Side-chain changes in an antibody Fv against a flavodoxin domain-containing protein

The target was a flavodoxin domain-containing protein from Bacillaceae: MKALILYASASATKNTKEIARLIFEEMQASGIETDCFSIREFDELEAIKNYDIVVVGTYSWGNGRIPRQMRRLAEYFEENPDKTLVTGVFGSGDTFYPKFCGAVDEFKALLADKTNLAVTLKVELFPQERDIAKMGKFVELLKARCQSL

The starting Fv, numbered sequentially along each chain, was: VH: DVQLQESGPSLVKPSQTLSLTCSVTGDSIINGYNSWIRKFPGNRLEYMGYVDGDGETVYNPSLKSRISITRDTSKNQYYLDLNSVTTEDTATYYCANNGLAYWGQGTLVTVSA VL: DIVLTQSPATLSVTPGNSVSLSCRASQSVSDYLHWYQQKSHESPRLLIKYASTRLSGIPSRFRGRGRGTRFRLSINSVETEDFGMYFCQQDKRDHDTFGGGTKLEIK

Modelled complex:
């Protein structure tokens, strides 16, 4: 099985990028061949069809909406439903804002409707030791879903 | 408290490059999209493009051959260069960020021989 | 380009009355549509983001509605400080576009 991680990050602290890195390491440790790209590096979205697992990483700003960088990816899933594709969503947010990780919730609703969504993970700001433990479970759930078909 | 201020020449000759600076205080430009917008005589607004916190750009296609938006994170500034200007580029130029929630006060640039 | 068409071009109103401004998109923008006010010699001011969410400090008499291709900005009980230009703007993806504006003026 082959996995793809696509993420967007917007701040100097790179919270979403760090979460993507940790999940990538966990997938490799679990024996899953994995590619990991910033959404800006992934030009041709049709290449998503080459993967068994796709993981979406997004940040959320103030009102909890899908950020501009990720909107073309959201449109791709709207237009290309595939219930055989196992998906996951992760992201970072700031509880200071009313809609903590609202972009994760928006992608969750989309991917649950259009794909075989297995798991979501919300992290407050920079990932901590308690969040790292959840990343092992996140990958385990993706792998199990893909194996069950 | 986020504040933006445009600076640069108020008069540019045709065929030259219009160059403007946006100085930002109260937040770092690495935390979002840093945009340029212009307002023509007759109250028409045109979005010109942005540079984000990672240095990636998106430009209005009508300007793509002539526009460059850059930044200097150490100065917390971002810049507009518009090449080969004509009198049709006469406008008030604004910088804006955070989903266009914060705007500079604008600077009128006249392109005239 | 996504074209935003605002109507009417000019709206004359007596203070205290209510008005509704229209913005139509040439293709769906979902709710990625935003409303701005611009008074003479001032910068644009964001009033409503994502079709219906007022920014902090914006009076409740301003109300946005719509999704897809049809949007409205309502101002209940117009006050004298409300006169000026109103613009819609979309940022669904690619580059933003603005509508041509509606001038709200005293009747």

All structures and effects on binding are a computational model's estimates, not measurements.

With VL L55E, in CDR-L2, engagement with the target was predicted to be enhanced. Neither leucine nor glutamate made steady contact, so the effect was presumably indirect. Elsewhere, VH Y33 and D54 gained hydrogen bonds to target Q69 and S11, respectively, and VH E56 formed a salt bridge with target R40. This variant became the current lead.

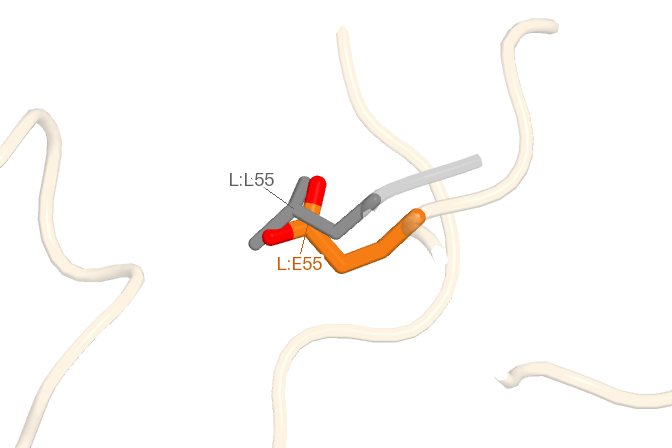
VL L55E, with no target residue near enough to draw; close-ups show old side chains in gray, new ones in orange and target residues in blue. The close-ups each come from a single predicted structure, whose polar contacts are dashed; the discussion ignores those that don't recur across predictions.

The predicted interface for VL Y32H, in CDR-L1, was far worse than that of the current lead. Tyrosine had rested against R71 on a target helix, whereas the histidine variant could not be placed reliably. The smaller, more polar ring may have covered the arginine less well.

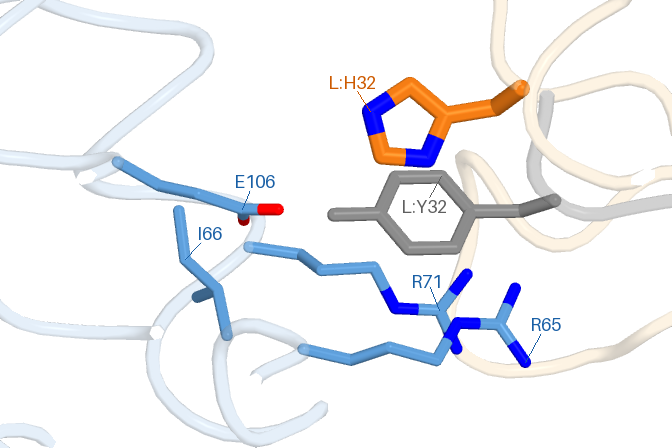
VL Y32H with target R65, I66, R71 and E106.

VL D31N, one position earlier, was a large predicted loss for binding. Aspartate had formed a salt bridge with R65 in a target loop, and without it the model found no convincing complex. Asparagine is similar in shape but neutral, which suggested that the charge mattered.

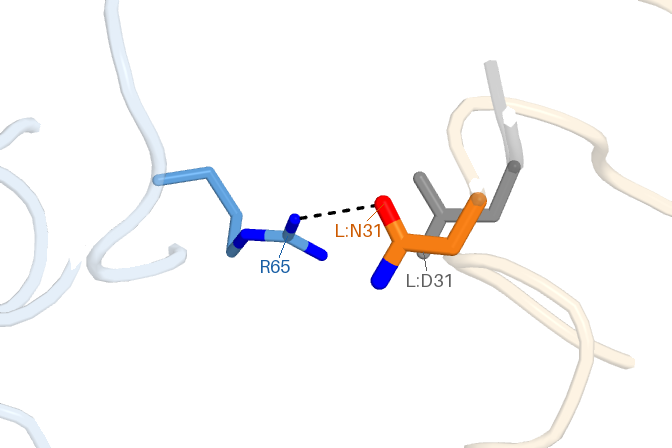
VL D31N with target R65.

With VH N31D, in CDR-H1, the binder ranked above the current lead in predicted binding. Asparagine had only grazed target A12 and W61, but aspartate hydrogen-bonded to the backbone of target S11 and A12. Carboxylates readily accept bonds from exposed backbone NH groups, a plausible reason for the gain. The change was kept, although the salt bridge from VH E56 to target R40 lapsed.

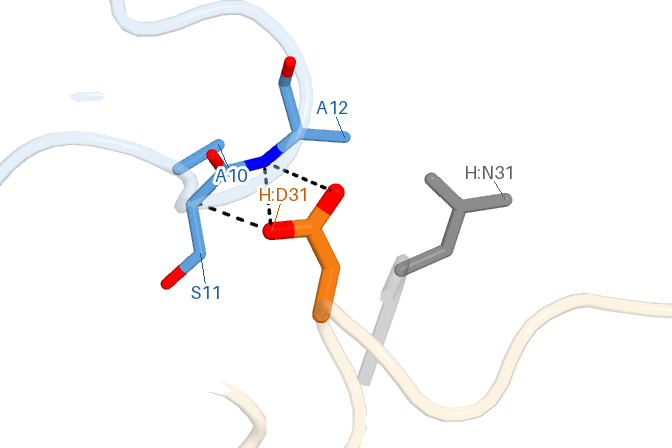
VH N31D with target A10, S11 and A12.

Together, VH D31G, VL Y32W and VL Y50Q sharply lowered predicted binding. No dependable binding geometry emerged. Glycine removed the carboxylate that held target S11 and A12, tryptophan enlarged the ring beside target R71, and glutamine replaced the CDR-L2 ring lying against target R65. Their separate effects could not be resolved.

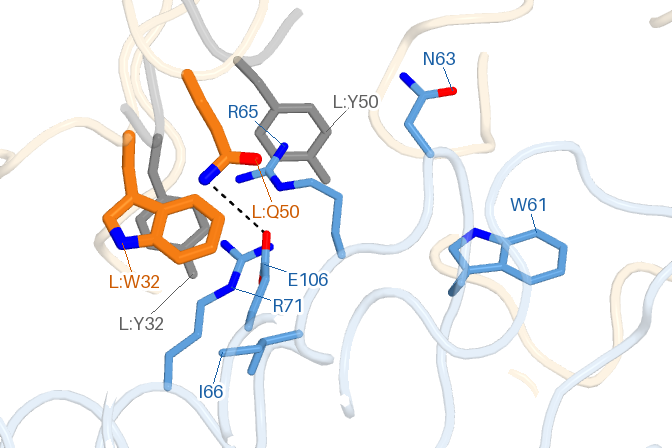
VL Y32W and Y50Q with target W61, R65, R71 and E106.

The variant with VL D94G, in CDR-L3, was predicted to bind about as well as the current lead. A backbone hydrogen bond to target R68 gave way to a glancing contact, while VL Y32 gained a hydrogen bond to target E106. The aspartate seemed dispensable, but the change was not adopted.

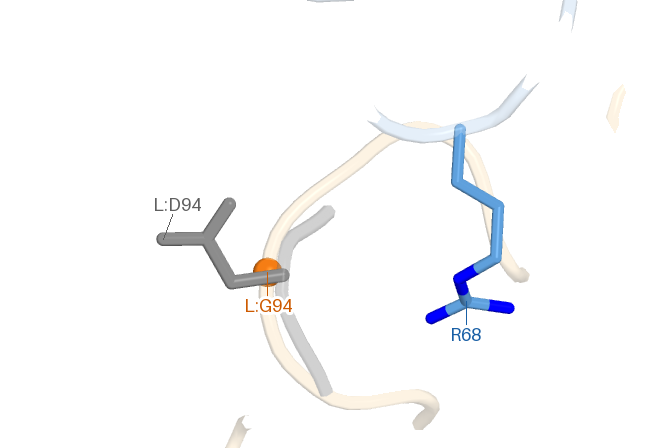
VL D94G with target R68.

With VL Y32Q, engagement was expected to be severely impaired. The model could not settle on a bound arrangement. Glutamine can form hydrogen bonds but offers target R71 no aromatic face. Since histidine had also fared badly, a ring alone did not seem sufficient either.

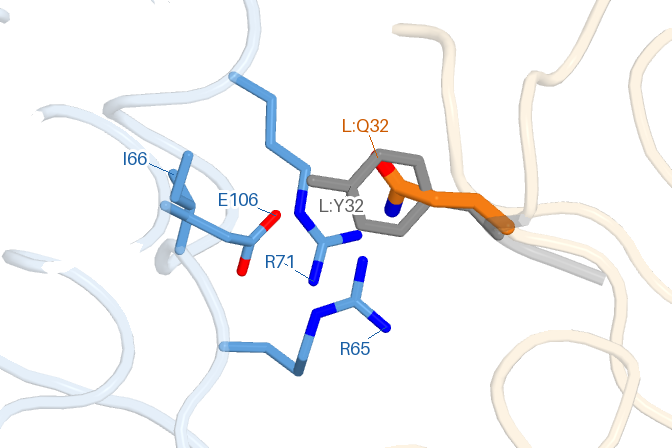
VL Y32Q, laid onto the earlier design's pose, with target R65, I66, R71 and E106.

The predicted interface for VH Y33F, VH A101E and VL D94G combined was far worse than that of the current lead, and its placement was uncertain. VH Y33, in CDR-H1, had lain against target W61 and R68 and hydrogen-bonded to Q69 and the R68 backbone; phenylalanine lacks its hydroxyl. VH A101, in CDR-H3, had made no steady contact. Because VL D94G had been tolerated alone, suspicion fell on the VH changes or the combination.

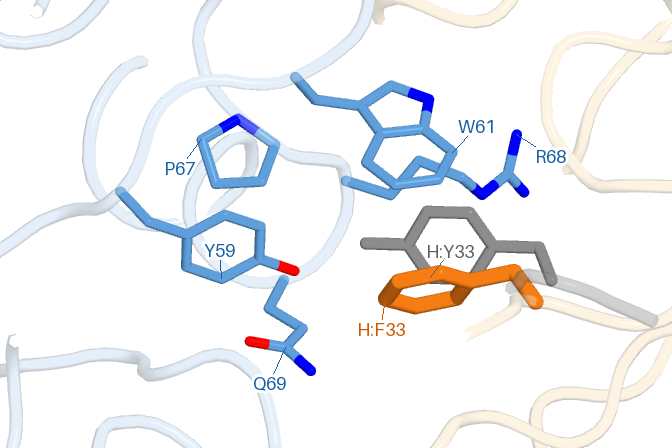
VH Y33F with target Y59, W61, R68 and Q69.

The combination of VH Y33F, N98P and A101E was a predicted gain for binding. VH F33 lost the hydrogen bonds but nestled against target W61, R68 and Q69, while VH E101 made no lasting contact. In CDR-H3, VH P98 sat against target W61, which asparagine had merely brushed. Proline stiffens a loop and presents a nonpolar ring that suits tryptophan. It may explain the contrast with the previous variant, but that one also carried VL D94G, and proline was never tested alone. All three changes entered the current lead.

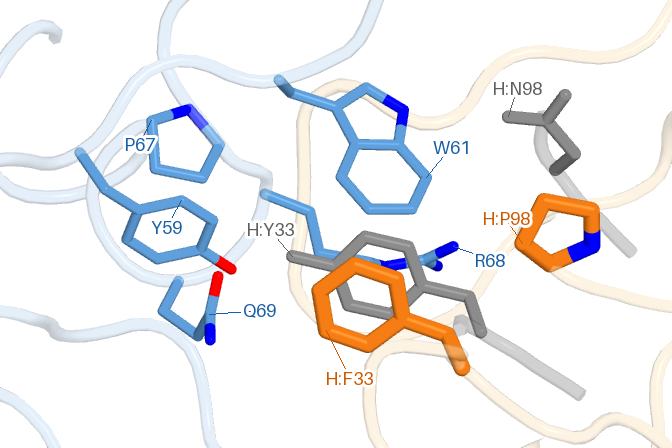
VH Y33F and N98P with target Y59, W61, R68 and Q69.

With VL Y50L, the binder ranked far below the current lead in predicted binding. Leucine still lay against target R65, and VH D31 even gained a backbone hydrogen bond to target W61, so the contacts did not explain the drop. A flat aromatic ring may suit the arginine's guanidinium group better than a branched aliphatic chain.

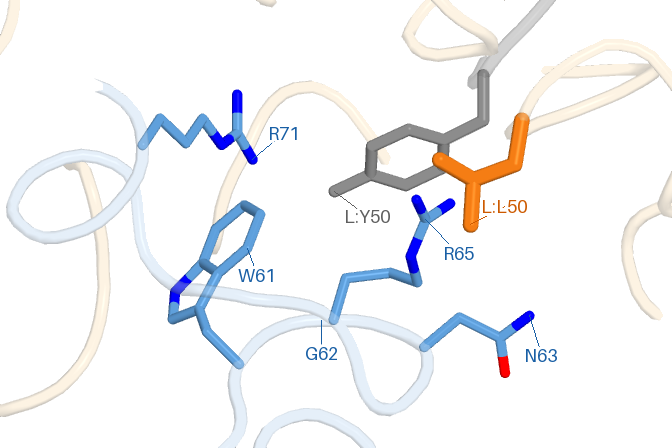
VL Y50L with target W61, G62, R65 and R71.

Together, VH Y50Q, VH P98S and VL D91N greatly lowered predicted binding. The complex could not be modelled with confidence. The changes removed a CDR-H2 ring from target R68, the proline from target W61, and a CDR-L3 charge that had paired with target R71. Any of these could have contributed.

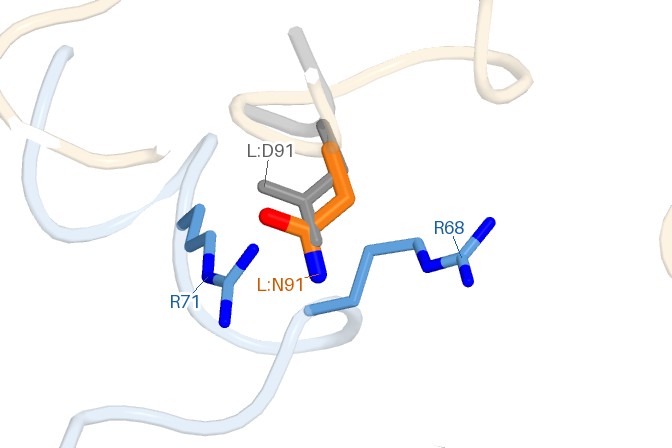
VL D91N with target R68 and R71.

Made on the current lead, VL D94G again gave a variant of about equal predicted affinity. Aspartate by now only skimmed target R68 and R72, so little was lost when glycine made no steady contact. Neighboring VL R93 gained a salt bridge with target E79, but the current lead was retained.

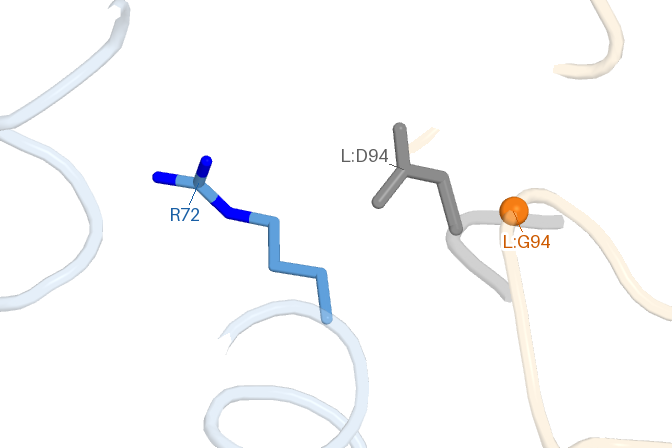
VL D94G with target R72.

With VH Y50D, engagement was predicted to be greatly impaired. Tyrosine's contact with target R68 became a salt bridge, VL Y50 hydrogen-bonded to the target G62 backbone, and VL K92 paired with target E75. However, VH D31 lost its bonds to target S11 and A12, and VH D54 lost its bond to S11. The new charge pair may have shifted the Fv at the expense of its hold on that loop.

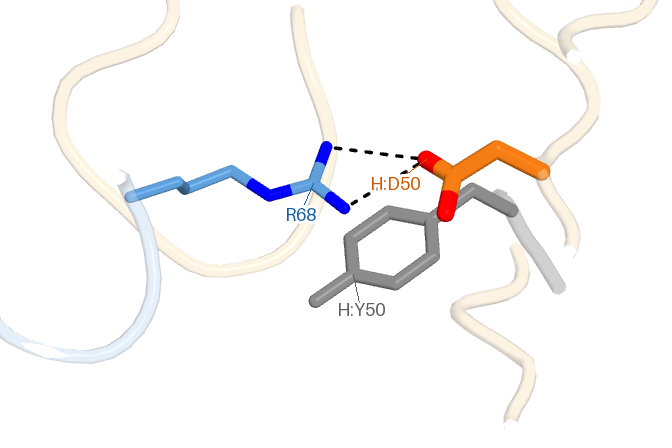
VH Y50D with target R68.

The predicted interface for VH G32S, VL K92M and VL D94G combined was better than that of the current lead. In CDR-H1, serine lightly touched target W61, where glycine had made no steady contact. In CDR-L3, lysine had leaned on target E75, whereas methionine spanned both R71 and E75, and VL G94 stayed clear of the target. Methionine could plausibly cover the aliphatic stems of these residues without bringing positive charge near the arginine. VL R93 gained the bridge to target E79, though VH Y50 left target R68 and VL D31 came near the like charge of target E106. All three changes were kept; the neutrality of VL D94G alone hinted that the gain involved one or both of the others.

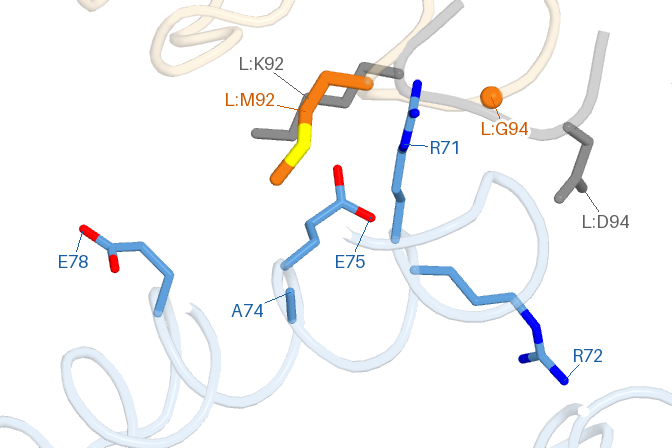
VL K92M and D94G with target R71, R72, E75 and E78.

VL Y32L was a large predicted loss for binding. The variant had no trustworthy docked position. Tyrosine had both covered target R71 and hydrogen-bonded to target E106, and leucine offers neither a ring nor a donor. Every replacement tried here suggested a need for tyrosine's particular shape and chemistry, although tryptophan was tested only alongside other changes.

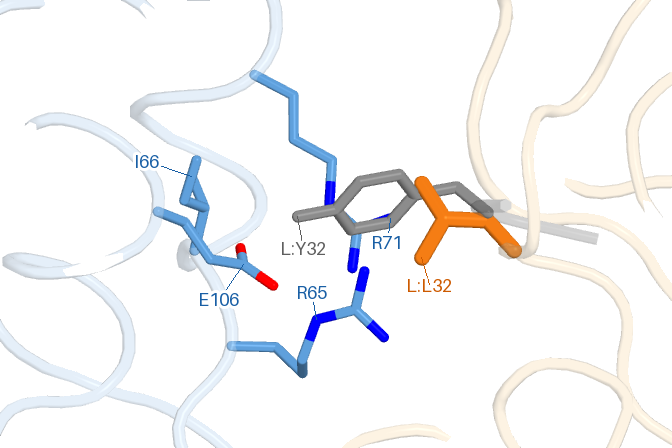
VL Y32L with target R65, I66, R71 and E106.

The best design overall carried VH N31D, G32S, Y33F, N98P and A101E with VL L55E, K92M and D94G. Its interface was confidently modelled, and it was predicted to bind far better than the starting Fv.

Its sequence was: VH: DVQLQESGPSLVKPSQTLSLTCSVTGDSIIDSFNSWIRKFPGNRLEYMGYVDGDGETVYNPSLKSRISITRDTSKNQYYLDLNSVTTEDTATYYCANPGLEYWGQGTLVTVSA VL: DIVLTQSPATLSVTPGNSVSLSCRASQSVSDYLHWYQQKSHESPRLLIKYASTRESGIPSRFRGRGRGTRFRLSINSVETEDFGMYFCQQDMRGHDTFGGGTKLEIK

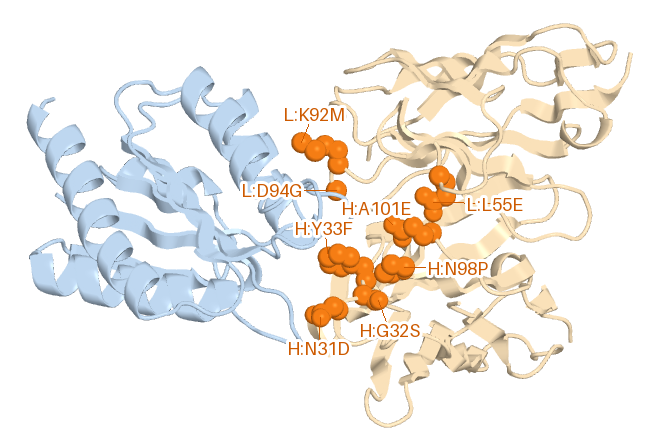
The final complex, with the target in pale blue, the binder in pale orange and side chains that differ from the start as orange spheres.

The predictions favored a largely acidic binder for this arginine-rich surface. Carboxylates at VL 31, 91 and 96 met target R65, R68 and R71, while those at VH 52, 54 and 56 met target R40 and K14. Aspartate at VH 31 suited the backbone of target S11 and A12. The acidic patch at target E75 and E79 took the opposite charge, from VL R93.

They also favored tyrosines at VL 32 and VL 50, against target R71 and R65. Nonpolar side chains, introduced only in combinations, completed the interface: VH F33 and P98 around target W61, and VL M92 across target R71 and E75. VL 94 tolerated the loss of its side chain. The changes to avoid were replacing either of those VL tyrosines, neutralizing VL D31, and putting aspartate at VH 50, where a new salt bridge came with much weaker predicted binding.